Interviewer: The target is thiamine-phosphate synthase from Geobacillus thermodenitrificans: MARITSEEMKERLAVYFIMGSQNSERPAEDVLKEALDGGVTLFQFREKGSAALEGEEKEALARQLQRLCRTYGVPFIVNDDVELAIAIDADGVHVGQDDEDARRVREKIGDKILGVSAHNVEEARAAIEAGADYIGVGPIYPTRSKDDANEAQGPGILRHLREQGITIPIVAIGGITADNTRAVIEAGADGVSVISAIASAPEPKAAAAALATAVREANLR

The starting nanobody, numbered sequentially along its chain, is: QVQLQESGGGLVQAGGSLRVSCAASGRPSFALTSAWFRQAPGKEREFLAAMSLLGRTQYGDSVRGRFTISRDYAKNSVDLQLDGLRPEDTAVYYCAARNFFSRDTSPESFDYWGQGTQVTVSS

Computed backbone of the complex, before any changes:
Amino acid sequence: MARITSEEMKERLAVYFIMGSQNSERPAEDVLKEALDGGVTLFQFREKGSAALEGEEKEALARQLQRLCRTYGVPFIVNDDVELAIAIDADGVHVGQDDEDARRVREKIGDKILGVSAHNVEEARAAIEAGADYIGVGPIYPTRSKDDANEAQGPGILRHLREQGITIPIVAIGGITADNTRAVIEAGADGVSVISAIASAPEPKAAAAALATAVREANLR
Amino acid sequence: QVQLQESGGGLVQAGGSLRVSCAASGRPSFALTSAWFRQAPGKEREFLAAMSLLGRTQYGDSVRGRFTISRDYAKNSVDLQLDGLRPEDTAVYYCAARNFFSRDTSPESFDYWGQGTQVTVSS
């Protein structure tokens, strides 16, 4: 199978949900099912934090969530852990600037989906050269989800990337809500990525649906 | 789990219009790529139109400019407006859907199908 096309990648980035075991007090599988029912289009398994699962427990959770995504036809992306992604035959991998080199990751995963975090034009061009299918750009707005989060860049970074000729699919992350999604899409993002906006919502299904509606409406022109 | 049900078929005079609807249950229609096909007796299923999650549309060459695909969020449906109908448009019209985006228009690329609604265009 060939690599995902840019057109399909853009559709998948619409509502990109990121979660691991520490992102909700509720069981991750229950939260994910509700989010999928609400219209999540891409899922990333991100198991980080001081109490993050490891080894067999991490893999067991990954496989559980992967089976659920498969029944919805939603691709399952593994954050950082390339070996886990290979072991469970994930649909793709996402890496940041401090993780394994993206060119090496592309070699290891073949035609599977590769996402790379990028914070400026130079990093975006390097990600493209390494064979990324999309880049993640953020934080766009201030976020409460990280102790050491970088300063928010605002949606202007998205416009800047597009003005500099970056045409790769972009997902925006950081402080994104249904209310600010329009500005993000209009600035040049193809979709939005959230953790707590869905994972910690009182009703993950409704939260996912609100994001999906916001992205679609922003694309209607 | 996804179930599709067509409605709106019927008999119409040449040059007339009809609207066929595909109601989805089990998942929101905006979470699916939805398409319309038709099949006349003795012919293969023909691709008519598709709409992606983001509202991007694709049309078959034979119906471009005459048929319009749209989404009705209140009814959780994907509709096909049939304008300028001709006797050769007589067929069973089928709704189809899948969980992923692709430009592949073959019937085999779709996971869910409705039972069909008959459209008959008289001369």
């Amino acid at each position: 199978m060939a690599r995902i096309t840019s057109e399909e990648m853009k559709e998948r980035l619409a509502v990109y949900f990121i979660m691991g075991s520490q992102n909700s007090e509720r069981p991750a599988e229950d939260v994910l099912k509700e989010a999928l029912d609400g219209g999540v289009t891409l899922f990333q398994f991100r198991e980080k934090g001081s109490a993050a699962l490891e080894g067999e427990e991490k893999e067991a959770l990954a496989r559980q969530l992967q089976r659920l995504c498969r029944t919805y036809g939603v691709p399952f992306i593994v954050n950082d852990d390339v070996e886990l992604a290979i072991a469970i035959d994930a649909d793709g991998v996402h890496v940041g600037q401090d993780d394994e080199d993206a060119r090496r990751v592309r070699e290891k995963i073949g035609d599977k989906i590769l996402g790379v975090s990028a914070h400026n034009v130079e990093e975006a061009r390097a990600a493209i050269e390494a064979g990324a299918d999309y880049i993640g750009v953020g934080p766009i707005y201030p976020t409460r989800s990280k102790d050491d989060a970088n300063e928010a860049q605002g949606p202007g970074i998205l416009r800047h990337l597009r003005e500099q000729g970056i045409t790769i699919p972009i997902v925006a992350i950081g402080g994104i809500t249904a209310d600010n999604t329009r500005a993000v899409i209009e600035a040049g993002a193809d979709g939005v990525s959230v953790i707590s906006a869905i994972a910690s919502a009182p009703e993950p299904k409704a939260a996912a649906a609100a994001l999906a509606t916001a992205v679609r409406e922003a694309n209607l022109r | 789990q996804v179930q599709l049900q067509e409605s709106g078929g019927g008999l119409v005079q040449a040059g007339g219009s009809l609207r066929v609807s595909c109601a989805a249950s089990g998942r929101p229609s905006f979470a699916l790529t939805s398409a319309w096909f038709r099949q006349a007796p003795g012919k293969e299923r023909e691709f008519l139109a598709a709409m992606s999650l983001l509202g991007r549309t694709q049309y078959g060459d034979s119906v471009r400019g005459r048929f319009t695909i749209s989404r009705d969020y209140a009814k959780n449906s994907v509709d096909l407006q049939l304008d300028g109908l001709r006797p050769e448009d007589t067929a069973v019209y089928y709704c189809a859907a899948r969980n992923f985006f692709s430009r592949d228009t073959s019937p085999e690329s779709f996971d869910y199908w409705g039972q069909g609604t008959q459209v008959t265009v008289s001369s």

Designer: Every structure and binding outcome here is predicted, and none is measured.

Interviewer: The first trial puts p.Ser52Ala and p.Leu54Ile into the binder's CDR2 loop. Is it predicted to bind better than the start?

Designer: The start has no reliable pose to read contacts from. The variant is predicted to be a poorer binder and also lacks one, so contacts cannot explain the drop. The start remains the reference, the best design so far.

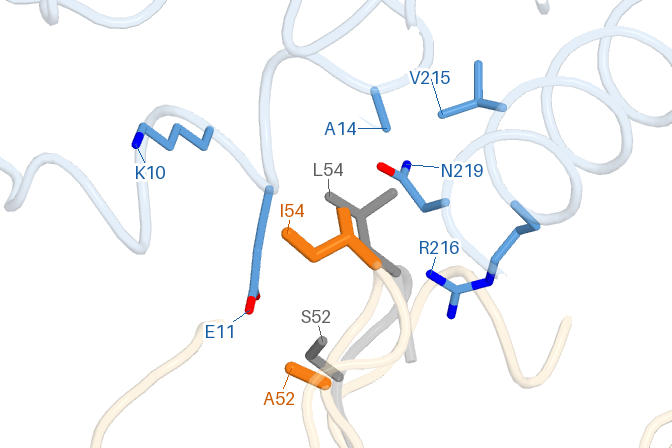
The p.Ser52Ala and p.Leu54Ile sites, with old side chains gray, new ones orange and target residues, including Glu11, Ala14 and Arg216, blue. In every panel, a dashed line is a polar contact in that particular model; only those that persist from model to model count as bonds in the text.

Interviewer: Does p.Leu53Gln, in the same loop, bind more or less avidly?

Designer: Leu53 has no dependable contacts either. The prediction is less avidly, again without a clear pose to say why.

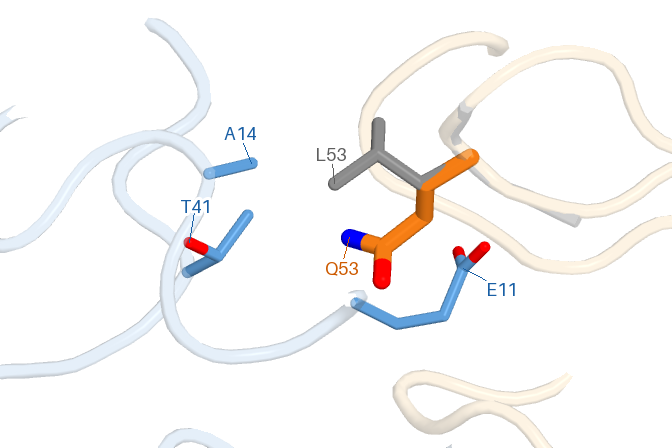
The p.Leu53Gln site with target Glu11, Ala14 and Thr41.

Interviewer: Suppose that leucine changes by p.Leu53Phe instead. Is that an upgrade?

Designer: Yes, a predicted upgrade, and it becomes the reference. A confident pose appears, with backbone hydrogen bonds from Phe53 to target Glu11 and Arg216. The broad, rigid ring probably helps seat the loop.

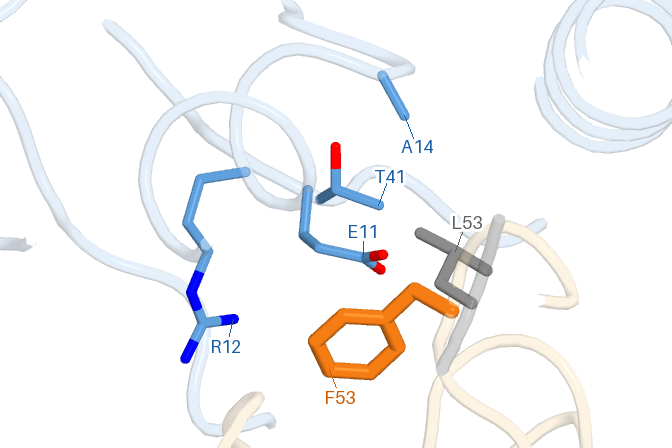
The p.Leu53Phe site with target Glu11, Arg12, Ala14 and Thr41.

Interviewer: In CDR3, Arg103 forms a salt bridge with target Glu7. Does p.Arg103His make a better binder?

Designer: No, they are predicted to be on par, so arginine stays. Histidine hydrogen-bonds to Glu7, which may partly replace the bridge. Elsewhere, binder Arg27 loses its hydrogen bond to the target's Tyr72 backbone, and binder Phe30 loses contact with target Arg216.

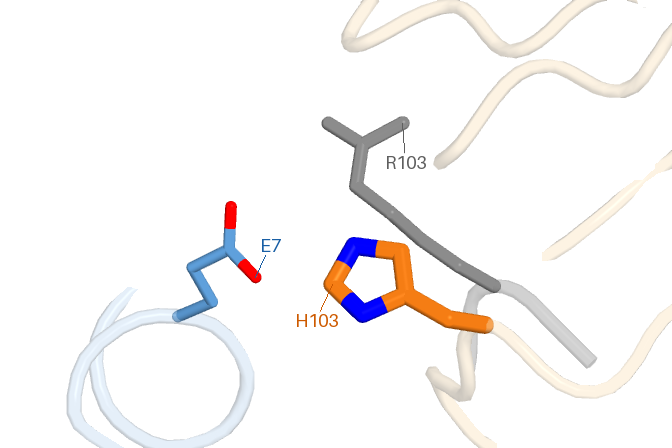
The p.Arg103His site with target Glu7.

Interviewer: With p.Ser52His and p.Asn99His, is binding tighter or weaker?

Designer: Binder Ser52 hydrogen-bonds to target Glu11, while Asn99 in CDR3 has a backbone hydrogen bond to target Arg12 and rests against Gly73. Predicted binding is far weaker, and no reliable pose remains. Bulky rings may crowd sites suited to smaller residues, though either substitution could be responsible.

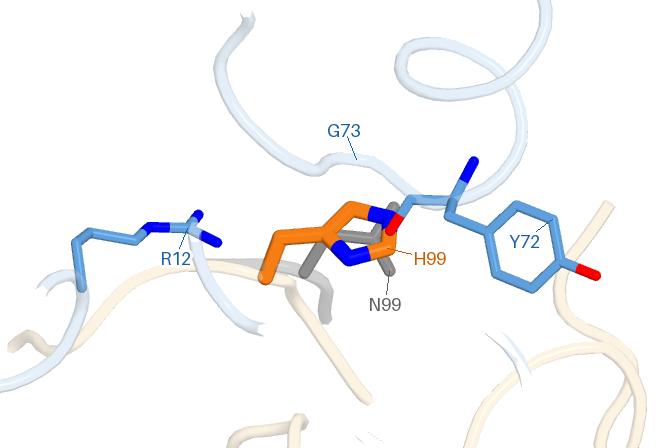
The p.Asn99His site with target Arg12, Tyr72 and Gly73.

Interviewer: Would swapping in p.Phe30Asn and p.Leu54Gln be an upgrade?

Designer: Phe30 in CDR1 covers target Gly38, Gly39, Ala212 and Arg216. Binder Leu54 lies against target Glu11 and Ala14, with a backbone hydrogen bond to Glu11. The pair is a large predicted downgrade, leaving the pose uncertain. Glycine and alanine let hydrophobic side chains approach closely, and polar amides probably cover such surfaces poorly. The two effects cannot be separated.

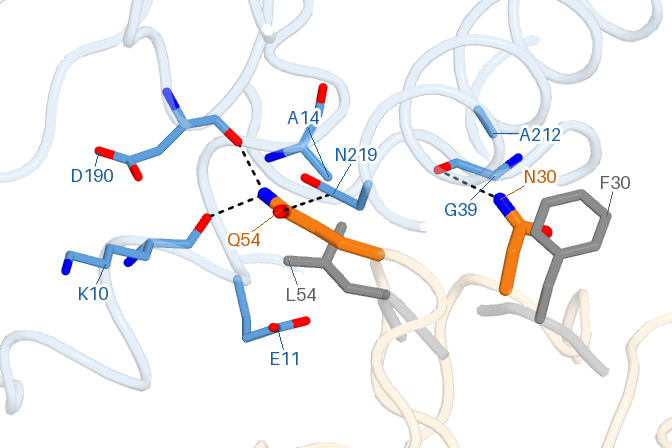
The p.Phe30Asn and p.Leu54Gln sites with target Glu11, Ala14, Gly39 and Ala212.

Interviewer: Is the version with p.Arg27Asn and p.Ser52Thr a better binder?

Designer: Arg27 in CDR1 leans on target Tyr72 and hydrogen-bonds to its backbone, and binder Ser52 bonds to target Glu11. Yes, this version is predicted to bind better and becomes the reference. Asn27 now meets target Asp37 and hydrogen-bonds to Lys205. Thr52 keeps the Glu11 bond and adds packing there, plausibly through its extra methyl group.

Binder Pro28 gains contact with target Tyr72, and framework Tyr73 with target Leu220. Meanwhile, binder Asn99 and Phe101 lose target Gly73 and Glu11, respectively. Neither substitution can take sole credit.

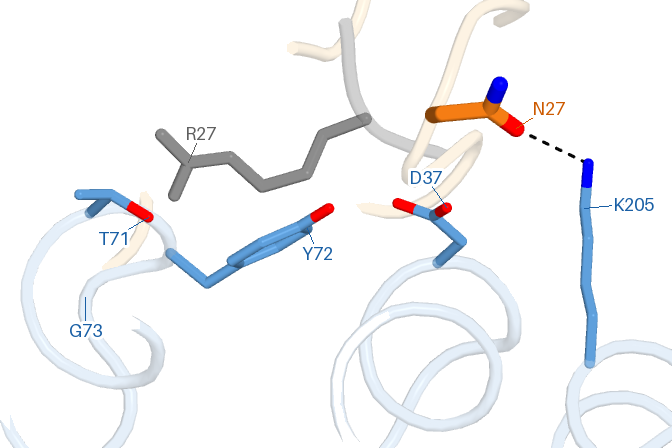
The p.Arg27Asn site with target Asp37, Tyr72 and Lys205.

Interviewer: Do p.Phe100Glu and p.Phe101Tyr in CDR3 make it bind more or less avidly?

Designer: Phe100 only grazes target Arg12, and Phe101 sits against target Glu8. More avidly, by prediction, so both carry forward. Tyr101 contacts target Glu8 and Glu11 and hydrogen-bonds to Glu7, so its hydroxyl may suit this acidic helix. Glu100 still only grazes Arg12, with no salt bridge, and its share of the gain is unclear.

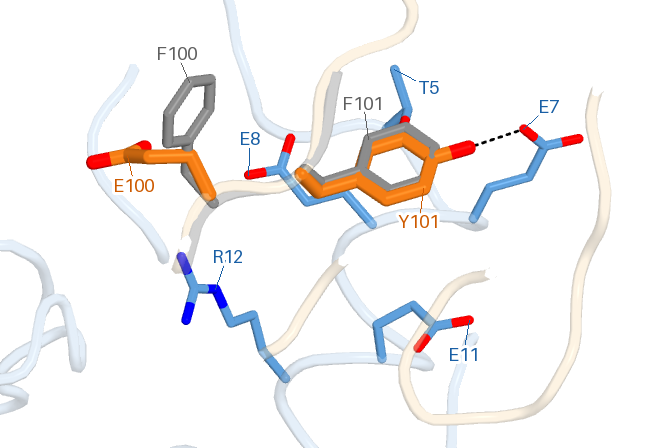
The p.Phe100Glu and p.Phe101Tyr sites with target Glu7, Glu8, Glu11 and Arg12.

Interviewer: Suppose p.Asn27Arg goes in with p.Pro28Val. Is that an upgrade?

Designer: Asn27 touches target Asp37 and bonds to Lys205, while Pro28 touches target Asp37 and Tyr72. Yes, it is a computed upgrade and the new reference. Arg27 returns to Tyr72, and Val28 makes no lasting contact. Binder Phe30, Phe53 and Leu54 gain packing against target Ala209, Val15 and Ala14, respectively. Removing proline may let the loops settle more snugly, but that substitution is not tested alone.

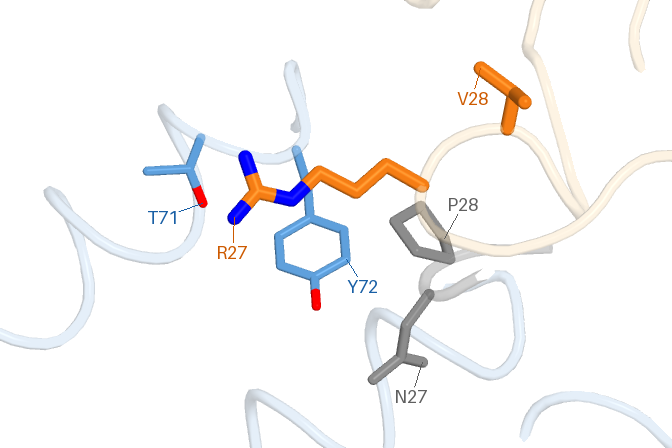
The p.Asn27Arg and p.Pro28Val sites with target Thr71 and Tyr72, the old binder overlaid on the new pose.

Interviewer: Do p.Leu32Asn and p.Asn99Ser give a better binder?

Designer: Leu32 in CDR1 merely brushes target Glu11 and Arg12, and Asn99 now just skims target Arg12, Tyr72 and Gly73. No, the prediction is a much poorer binder. The replacements keep those faint contacts, while binder Leu54 loses target Ala14. That hardly explains so large a drop; perhaps one or both original residues support loop shape.

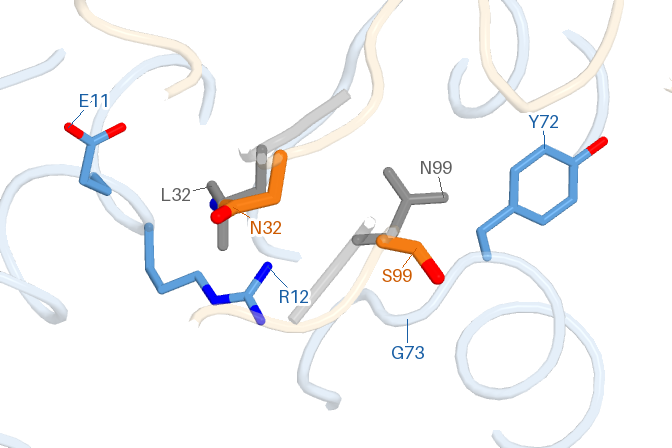
The p.Leu32Asn and p.Asn99Ser sites with target Glu11, Arg12, Tyr72 and Gly73.

Interviewer: Does the variant with p.Phe53Ser and p.Tyr101Met hold more or less tightly?

Designer: Besides its backbone bonds, Phe53 now nestles against target Ala14, Val15, Thr41, Ala212 and Arg216. Tyr101 lies along target Glu7, Glu8 and Glu11, bonding to Glu7. The variant is expected to hold far less tightly and has no trustworthy pose. Losing two aromatic rings probably strips packing from both patches.

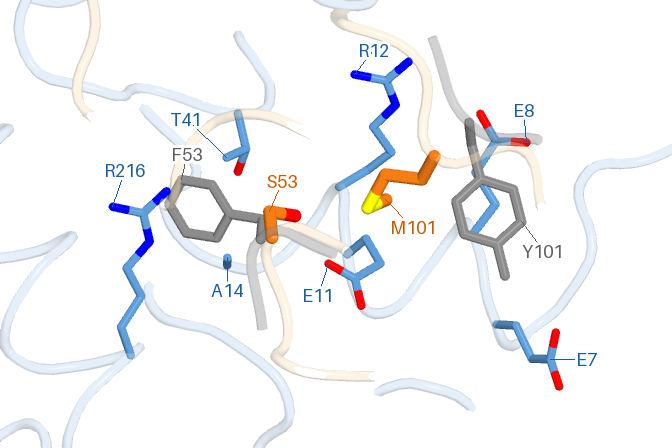
The p.Phe53Ser and p.Tyr101Met variant overlaid on the earlier pose, with target Glu7, Glu11, Ala14 and Arg216.

Interviewer: Would p.Phe53Gln alone, replacing the ring in that same patch, be an upgrade?

Designer: No, it is a large predicted downgrade, with no settled pose. Glutamine could in principle make the same backbone bonds, so the loss points to the ring's fit against this largely nonpolar surface.

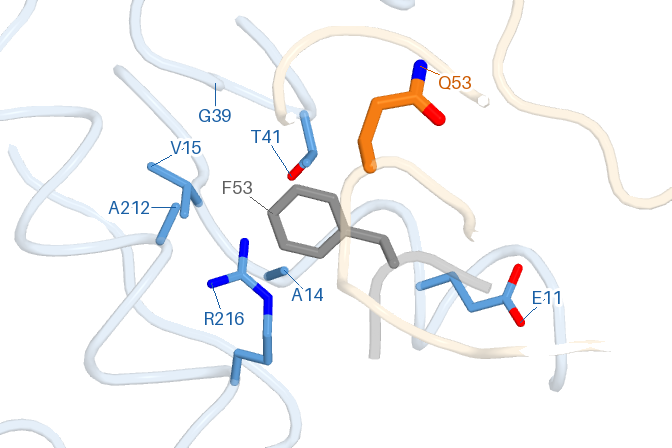
The p.Phe53Gln site with target Ala14, Val15, Thr41, Ala212 and Arg216.

Interviewer: Is the p.Phe53Tyr and p.Tyr101Phe version a better binder?

Designer: Phe53 occupies that nonpolar patch, and Tyr101 bonds to target Glu7. No, predicted binding is about level, and the reference stays. Tyr53 keeps its backbone bonds and adds a hydrogen bond to the target's Gly39 backbone, but loses Val15 and Ala212. Phe101 keeps its packing without the Glu7 bond, and binder Arg56 gains a salt bridge to target Glu11. Gains and losses may cancel.

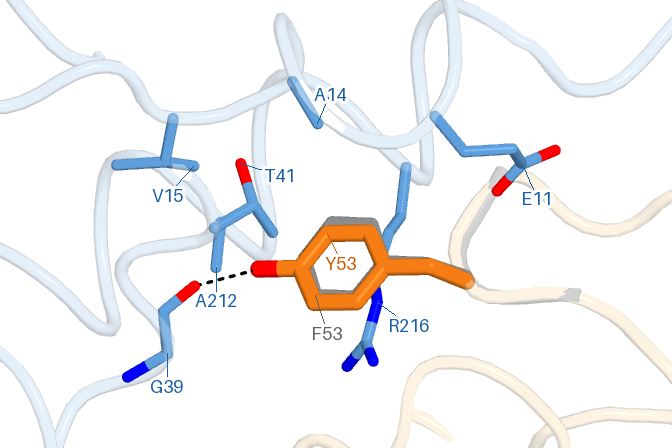
The p.Phe53Tyr site with target Val15, Gly39, Ala212 and Arg216.

Interviewer: And with p.Phe30Tyr and p.Tyr101Thr, is binding more or less avid?

Designer: Phe30 covers target Gly38, Gly39, Ala209, Ala212 and Arg216, while Tyr101 spans the three target glutamates. Modelled binding is far less avid. Tyr30 keeps the same partners, but Thr101 reaches only Glu11. Binder Phe53 loses target Val15 and its backbone bond to Arg216, and binder Leu54 loses target Ala14. Threonine seems too short, although the added hydroxyl at position 30 could also disturb the fit.

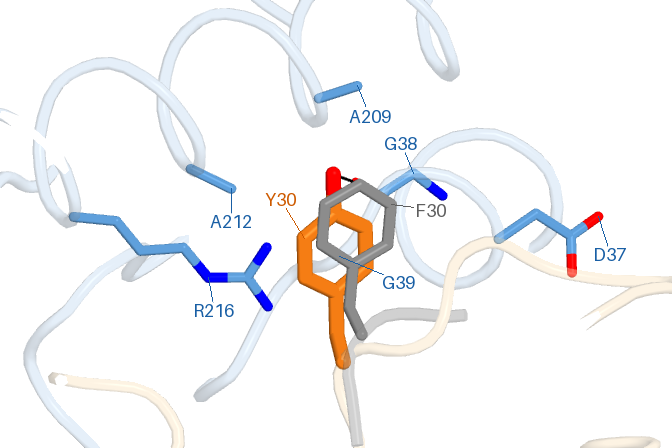
The p.Phe30Tyr site with target Gly38, Gly39, Ala209, Ala212 and Arg216.

Interviewer: Which design is best overall?

Designer: The reference from the ninth trial, with a confident interface and far better predicted binding than the start. It carries p.Pro28Val, p.Ser52Thr, p.Leu53Phe, p.Phe100Glu and p.Phe101Tyr: QVQLQESGGGLVQAGGSLRVSCAASGRVSFALTSAWFRQAPGKEREFLAAMTFLGRTQYGDSVRGRFTISRDYAKNSVDLQLDGLRPEDTAVYYCAARNEYSRDTSPESFDYWGQGTQVTVSS

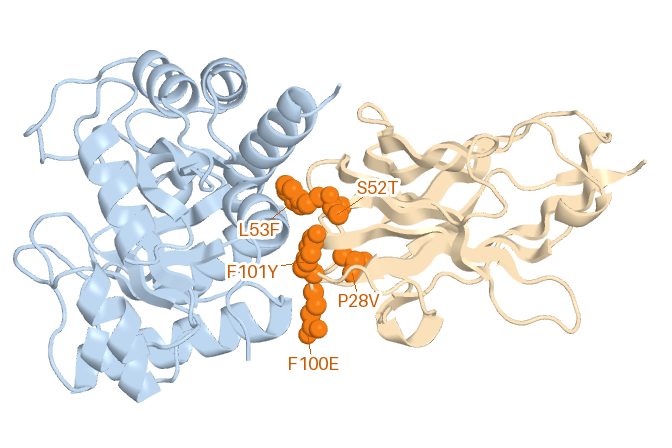
The final complex, with the target pale blue, the binder pale orange and side chains that differ from the start as orange spheres.

Interviewer: What does this target want from a binder?

Designer: The predictions most clearly favor an aromatic ring at binder position 53, against target Ala14, Val15 and Thr41. With less certainty, since the substitutions come in pairs, they favor phenylalanine at 30 over target Gly38 and Gly39, leucine at 54, and a ring at 101 along the acidic helix.

That helix also takes polar partners: a small hydroxyl residue like binder Thr52 for target Glu11, and binder Arg56 and Arg103 for target Glu7, though histidine serves about as well at 103. Binder Arg27 adds packing on target Tyr72, and framework Tyr73 on target Arg216, Glu217 and Leu220.

The predictions disfavor glutamine at 53, along with combinations that remove the rings at 30, 53 or 101 or put histidines at 52 and 99. They also favor keeping binder Leu32 and Asn99, however lightly those touch the target.